An exposed β-strand poses a particular chemical problem. Its backbone amides and carbonyls are already satisfied by water, so a binder must replace those hydrogen bonds while fitting against the side chains around them. The site considered here, a strand and its neighboring loops, belongs to a Xanthomonas protein containing a pili assembly chaperone N-terminal domain. All structures and effects on binding come from computer modelling, not measurement.

Target sequence: MKPWAAILITTALLCSSPAIAAGRLHVQLEQAAHSAQLPEQATRLQIVAQNDGDQAVELFDQSFPRLNRHGSMMNNVLSVRDASGNEAPYNGIYVNLEGAPEDTYVTIAPGQRLVITVDLQRNYRLKPGQTYTVSLRSPVLHLNRPRAAFADASRDALRAAWQQATANTVHVDAGHPGLTGARGVPARP

Starting minibinder, 65 residues: IDLIDVIVEFDKKNNIITFIGKDADGGKPYTVRIINKNIGKRFPDFPPRKKVSAKQSKEMLDLIL

Modelled complex:
Amino acid sequence: MKPWAAILITTALLCSSPAIAAGRLHVQLEQAAHSAQLPEQATRLQIVAQNDGDQAVELFDQSFPRLNRHGSMMNNVLSVRDASGNEAPYNGIYVNLEGAPEDTYVTIAPGQRLVITVDLQRNYRLKPGQTYTVSLRSPVLHLNRPRAAFADASRDALRAAWQQATANTVHVDAGHPGLTGARGVPARP
Amino acid sequence: IDLIDVIVEFDKKNNIITFIGKDADGGKPYTVRIINKNIGKRFPDFPPRKKVSAKQSKEMLDLIL
Repeated sequence: MKPWAAILITTALLCSSPAIAAGRLHVQLEQAAHSAQLPEQATRLQIVAQNDGDQAVELFDQSFPRLNRHGSMMNNVLSVRDASGNEAPYNGIYVNLEGAPEDTYVTIAPGQRLVITVDLQRNYRLKPGQTYTVSLRSPVLHLNRPRAAFADASRDALRAAWQQATANTVHVDAGHPGLTGARGVPARP
Repeated sequence: IDLIDVIVEFDKKNNIITFIGKDADGGKPYTVRIINKNIGKRFPDFPPRKKVSAKQSKEMLDLIL
């Protein structure tokens, strides 16, 4: 009879994997939970950038969804396609910066995450009741070491150190007006 | 984005507004171009080209972005 509860001492003598401290970025797209306070079925997408490494990740801000104060995306960084593969028209804004002396990064500390919630109905023209396939249009560009580790590096040297993170694809149903009582209804005495 | 010596060009037909100026910290050329379908509604009487103060440039950028 074979099973014995031998506690194997983990092979602590793993042949010397180089123990390199580094950031490790994972990016996921998720459909956001419905808020009972939204009057329409807002099609909300969460984009989650998680640092599972043991050093900071420096995320190039233009490669990741960014929203202005009104919830409009500032670059078309999502691919939103209907069932026929046609792109939904983009309703956000485009911003081009020419002559910027350096790139802007967002720091994600080890074990931390950055979450952006995008209202797809606001930023894309979606036909009610249709299903859409949503993905990142391009990989998220980032550094796997703190910005301070590159203190004197040129912009080109920083870009040469860029790493790429891809994300999953999600399927999202464009809502119907009034589906599932999107507006919260408080009880009255 | 802080710009100095700013000229704003507004292409109302195509919903493009361009802030042509200099970076406030170093004085190097720095241009911000924005395509936003709502600019014409926010600035209905803005001329096709106008020099603006750094303060006005910042206020306009904050409103548009």

The binder lays its third strand alongside the target's. Binder residues Thr31, Arg33 and Ile35 pair backbone to backbone with target Glu98, Asn96 and Tyr94, while Tyr30, Val32, Ile34 and Asn36 rest against the target between Ile93 and Ala100. The binder's C-terminus reaches a loop carrying target Arg69 and Met74. Each mutant is compared with the reference, the best design up to that point, beginning with this one.

## Mutant 1: positions 29 and 62

Pro29 to Gln with Asp62 to His is predicted to impair binding. In the binder's helix, His62 keeps the backbone hydrogen bond to target Arg69 and adds further hydrogen bonding and packing there. On the third strand, Pro29 grazes target Glu98 and Gly99, whereas Gln29 grazes only Gly99. These contacts do not explain the decline, and the starting design remains the reference.

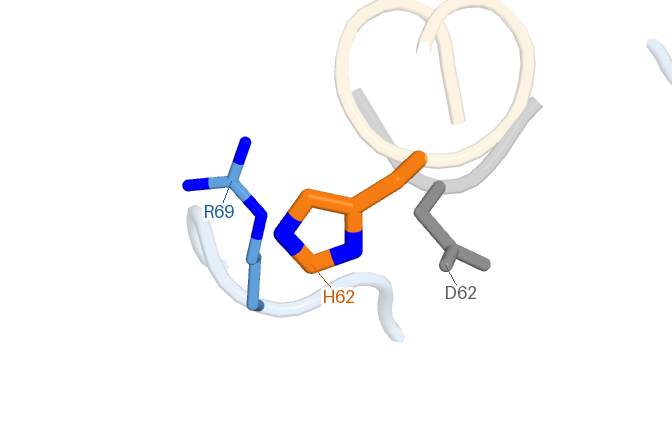
Asp62 to His beside target Arg69, with the old side chain gray, the new one orange and the target blue. Each close-up shows one of several predicted models, with close polar atoms joined by dashes; a bond that most other predictions lack is treated as absent in the text.

## Mutant 2: positions 10 and 26

With Phe10 to Leu and Gly26 to Ser, the design ranks higher and becomes the reference. Neither position, in the first strand and a loop respectively, makes lasting contact with the target before or after mutation. Elsewhere, binder Ile64 gains a backbone hydrogen bond to target Asn68, so the benefit may be indirect, arising from how the binder settles onto the site.

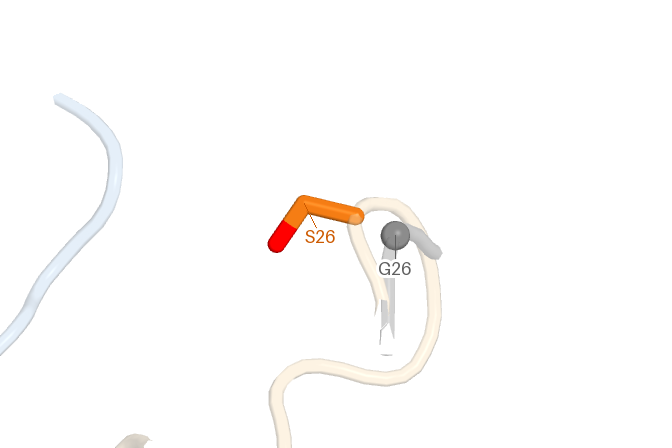
Gly26 to Ser, with no target residue near enough to be drawn.

## Mutant 3: the chain ends

Ile1 to Met and Leu65 to Pro together are predicted to destabilize the complex severely. Either residue at position 1 only brushes target Leu97. Leu65, however, lies against target Met74 and Val95 and pairs with the backbone of Arg69. Proline trades all this for a backbone hydrogen bond to target Ser72, while binder Asp62 gains contacts with Arg69 and His70. Proline's constrained ring and missing amide hydrogen plausibly disturb this terminal attachment.

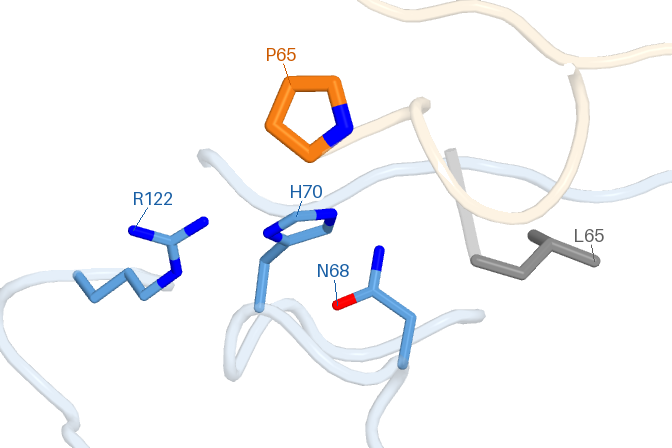
Leu65 to Pro near target Asn68, His70 and Arg122, with the old binder laid onto the new pose.

## Mutant 4: positions 23 and 30

The combination of Asp23 to Asn and Tyr30 to Gln ranks lower. Tyr30 covers target Leu97, Gly99, Ala100 and Pro101, but glutamine merely skims Leu97 and Glu98. On the second strand, Asn23 loses the contact that aspartate makes with target Pro101. A flexible amide probably suits this largely nonpolar patch less well than a ring does, although either mutation could be responsible.

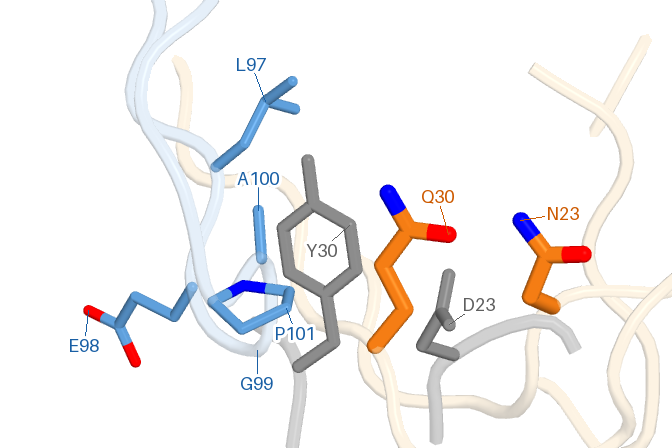
Tyr30 to Gln and Asp23 to Asn beside target Leu97 through Pro101.

## Mutant 5: positions 35 and 62

Ile35 to Val with Asp62 to Gln leaves predicted binding about the same, and neither is retained. Valine, one carbon smaller, preserves both backbone pairing and packing with target Tyr94. Gln62 keeps the backbone hydrogen bond to target Arg69, though binder Ile64 loses its bond to Asn68. The negative charge at position 62 appears dispensable.

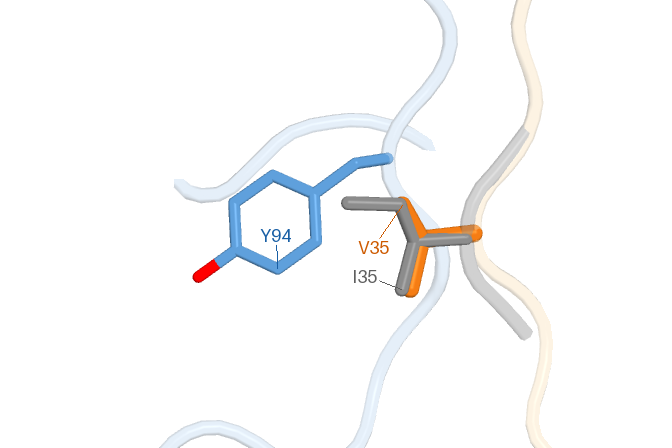
Ile35 to Val beside target Tyr94.

## Mutant 6: positions 30 and 35

Pairing Tyr30 to Leu with Ile35 to Val gives a mutant that ranks about level with the reference, which stands. Leu30 still meets target Gly99 and Ala100 but gives up packing against Leu97 and Pro101, and binder Asp23 also parts from Pro101. Val35 again holds target Tyr94. Comparison with mutant 4 suggests that a sizable nonpolar side chain can serve at position 30 without being aromatic.

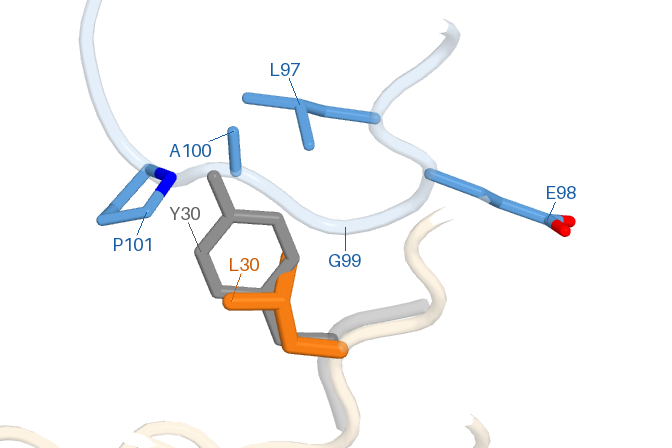
Tyr30 to Leu alongside target Leu97 through Pro101.

## Mutant 7: positions 23 and 34

Asp23 to Leu with Ile34 to Trp ranks far lower. In the reference, Asp23 touches target Pro101, and Ile34 sits against Val95 within the paired strands. The mutant cannot be placed reliably on the target, so its contacts are unknown. One possibility is that the bulky indole keeps the two backbones apart.

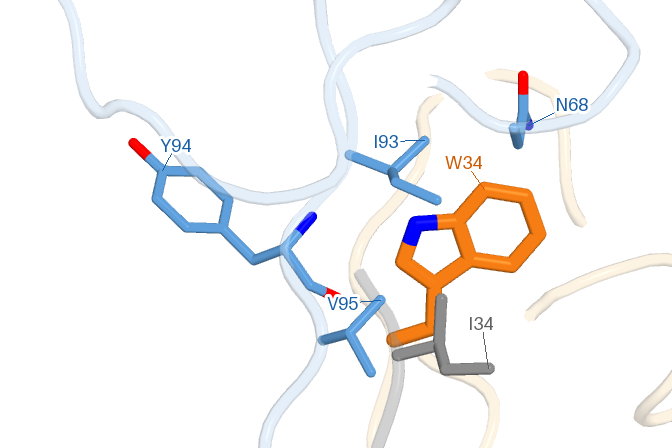
Ile34 to Trp, laid onto the reference pose, near target Asn68, Ile93, Tyr94 and Val95.

## Mutant 8: positions 24, 35 and 42

Ala24 to Lys, Ile35 to Thr and Arg42 to Leu are jointly predicted to stabilize the complex, and all three enter the reference. Threonine, β-branched like isoleucine, maintains the backbone pairing and packing with target Tyr94. Loop position 24 has no persistent target contact in either form. In another loop, Leu42 forfeits arginine's hydrogen bond and packing with target His70, and binder Leu65 slips off Met74. The contacts thus offer no explanation for the gain.

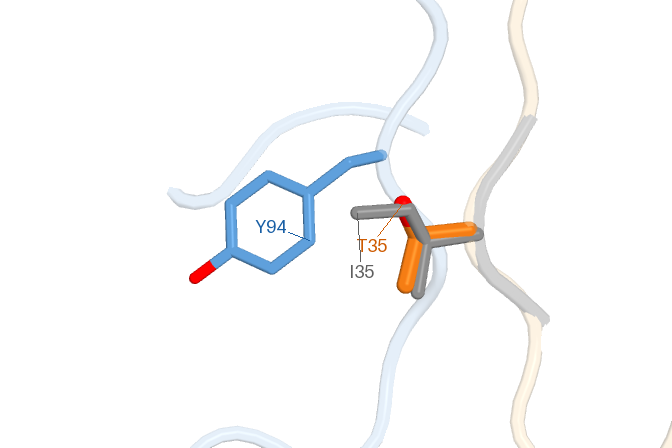
Ile35 to Thr next to target Tyr94.

## Mutant 9: positions 33, 34 and 37

Introducing Arg33 to Tyr, Ile34 to Tyr and Lys37 to His is predicted to impair binding greatly. The original residues supply backbone pairing with target Asn96, packing against Val95 and a hydrogen bond to Asn91, respectively. No dependable arrangement emerges for the mutant complex. It shares a large aromatic residue at position 34 with mutant 7, which suggests crowding there without proving it.

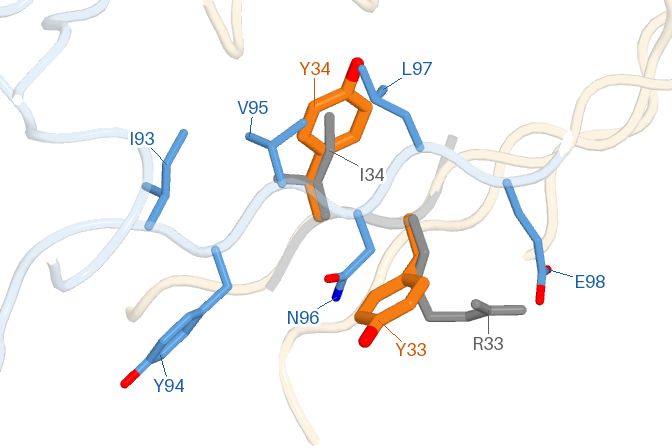
Arg33 to Tyr and Ile34 to Tyr, laid onto the reference pose, opposite target Ile93 through Glu98.

## Mutant 10: positions 32, 33 and 36

The mutant carrying Val32 to Trp, Arg33 to His and Asn36 to Ile ranks much lower. Trp32 keeps valine's contact with target Leu97 and also reaches Val95. His33 retains the pairing with target Asn96 and adds a hydrogen bond to Glu98, while position 36 still touches Ile93. Only the contact of binder Asp23 with Pro101 disappears, which hardly accounts for so large a decline. Added contacts need not mean a better fit.

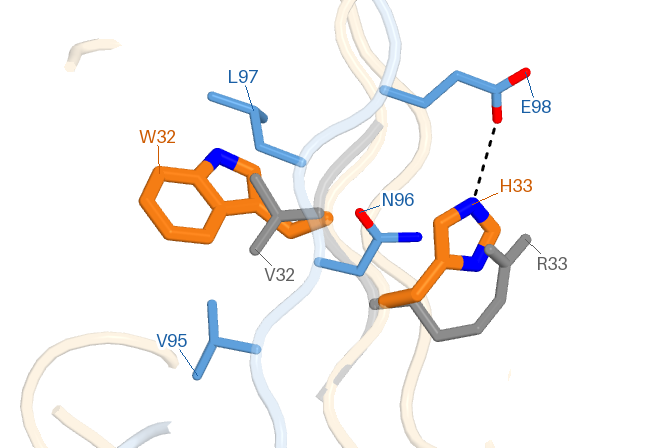
Arg33 to His and Val32 to Trp facing target Val95 through Glu98.

## Mutant 11: positions 33 and 63

Arg33 to Phe and Leu63 to Tyr make little difference to predicted binding and are not carried forward. Phe33 preserves the pairing with target Asn96 and lies against Asn96 and Glu98. In the helix, Tyr63 keeps leucine's backbone hydrogen bond to target His70. Main-chain bonding may be why both positions accept these quite different side chains.

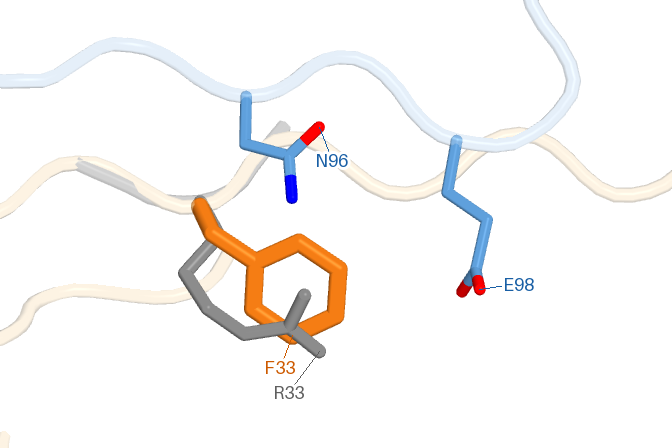
Arg33 to Phe beside target Asn96 and Glu98.

## Mutant 12: positions 35 and 65

Thr35 to Ser with Leu65 to Phe is predicted to destabilize the complex markedly. Serine, lacking threonine's methyl group, still pairs with target Tyr94 but no longer packs against it. Phe65 keeps the backbone bond to target Arg69 and gains contact with Met74 and Val95. The cost could lie in the lost packing at position 35, an awkward fit of the terminal ring, or both.

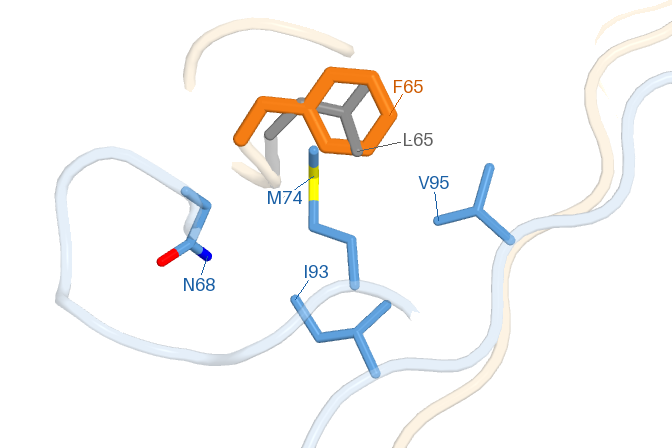
Leu65 to Phe among target Asn68, Met74, Ile93 and Val95.

## Mutant 13: positions 30 and 65

With Tyr30 to Arg and Leu65 to Val, the design ranks far lower. Tyrosine's packing against target Leu97, Gly99 and Ala100 gives way to glancing contacts with Glu98, Ala100 and Pro101. Val65 touches target Met74 but loses the backbone pairing with Arg69. Binder Thr31 gains packing with Glu98, while binder Asp23 leaves Pro101. Two separate attachments seem to weaken at once.

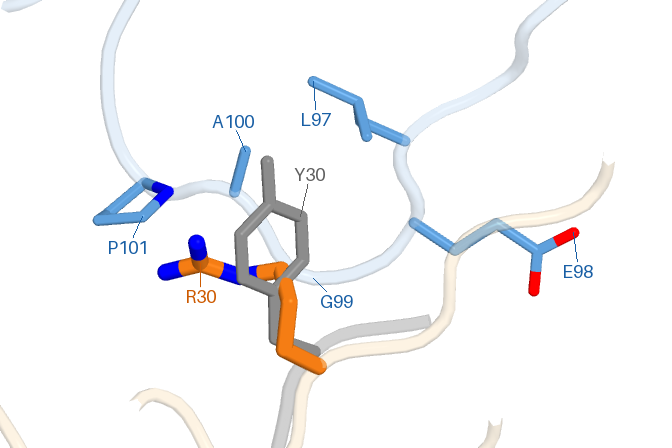
Tyr30 to Arg near target Leu97 through Pro101.

## Mutant 14: positions 36 and 65

Asn36 to Tyr combined with Leu65 to Val is predicted to impair binding. Position 36 stays against target Ile93, and Val65 again exchanges the backbone bond with Arg69 for contact with Met74. The recurrence suggests that the shorter, β-branched valine seats the terminus poorly, though neither mutant tests it alone.

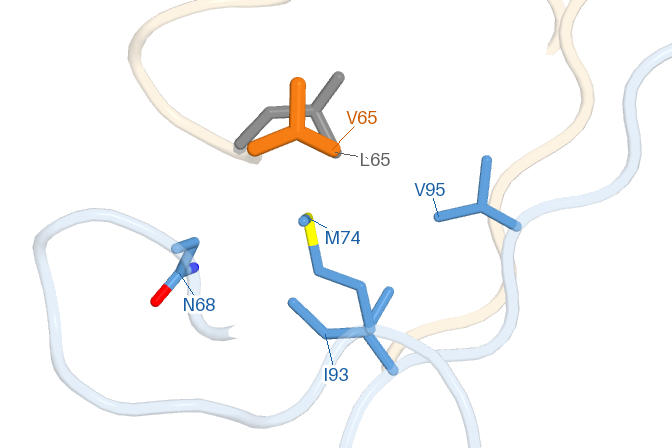
Leu65 to Val among target Asn68, Met74, Ile93 and Val95.

## Mutant 15: positions 36 and 42

Asn36 to Asp with Leu42 to Arg is predicted to improve binding, and this mutant becomes the reference. Aspartate, similar in shape to asparagine, still rests on target Ile93. Restoring arginine recovers the hydrogen bond and packing with target His70 that leucine lacks, and binder Leu65 regains Met74. Arginine's long reach and polar tip offer a reasonable explanation, but the new charge at position 36 may also contribute.

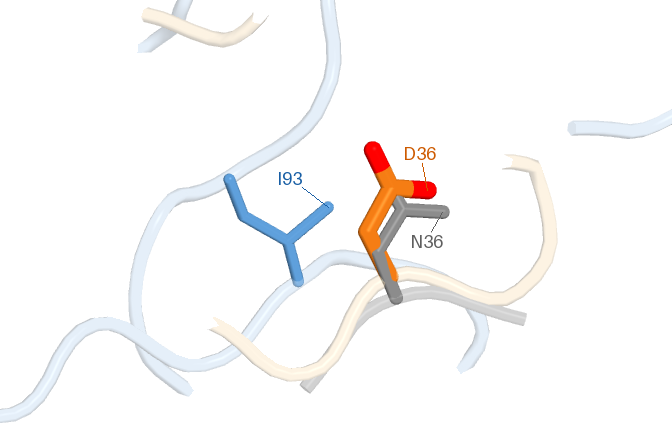
Asn36 to Asp next to target Ile93.

## Mutant 16: positions 30, 31 and 36

Together, Tyr30 to Val, Thr31 to Glu and Asp36 to Val are predicted to destabilize the complex strongly, so the reference stands. The small Val30 only skims target Leu97 through Ala100, where tyrosine packs. Glu31 keeps the backbone pairing with target Glu98 but brings two negative charges close, probably causing repulsion. Val36 still touches target Ile93, while binder Arg42 loses its hold on His70.

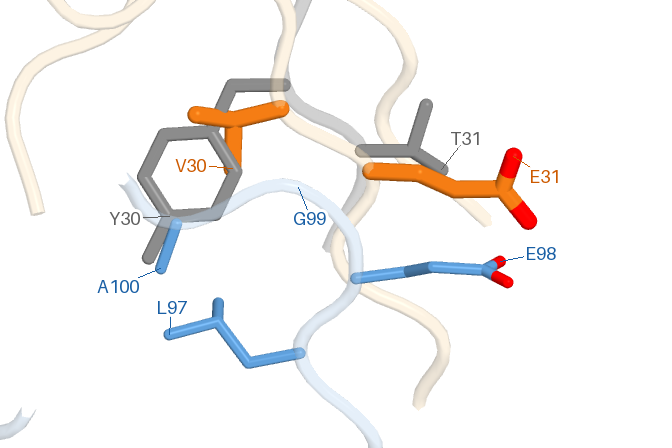
Tyr30 to Val and Thr31 to Glu opposite target Leu97 through Ala100.

## What the target asks of a binder

Mutant 15 is the best design overall, ranking far higher than the start with a confidently predicted interface. It differs from the start by Phe10 to Leu, Ala24 to Lys, Gly26 to Ser, Ile35 to Thr and Asn36 to Asp.

Final sequence: IDLIDVIVELDKKNNIITFIGKDKDSGKPYTVRITDKNIGKRFPDFPPRKKVSAKQSKEMLDLIL

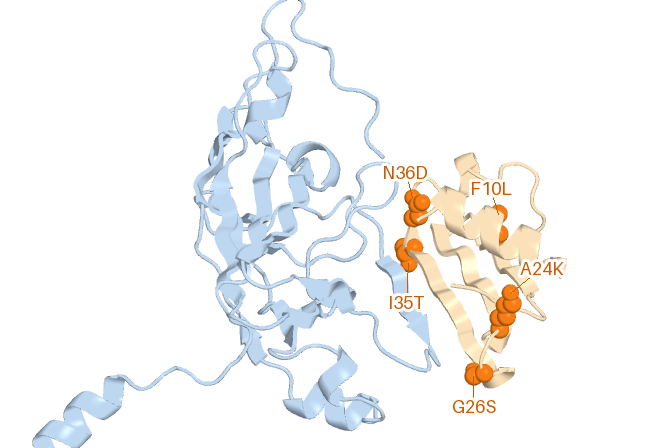
The final complex, with the target pale blue, the binder pale orange and side chains that differ from the start as orange spheres.

The predictions favor a binder strand whose positions 31, 33 and 35 pair with the backbone of target Glu98, Asn96 and Tyr94. Side-chain preferences are inferences, since every mutant carries several mutations. Along the strand, they point to Tyr or Leu at 30, compact aliphatic residues at 32 and 34 against target Leu97 and Val95, a β-branched residue at 35, and Asp or Asn at 36. Beyond it, the favored design sets Asp23 against target Pro101, Lys37 against Asn91 and Arg42 against His70. Binder residues 62 to 65, ending in leucine, hold target Asn68 through His70 by backbone hydrogen bonds.

The predictions disfavor large aromatic residues at binder positions 32 and 34, small or flexible polar residues at 30, an acid at 31, serine at 35, and Pro, Val or Phe in place of Leu65.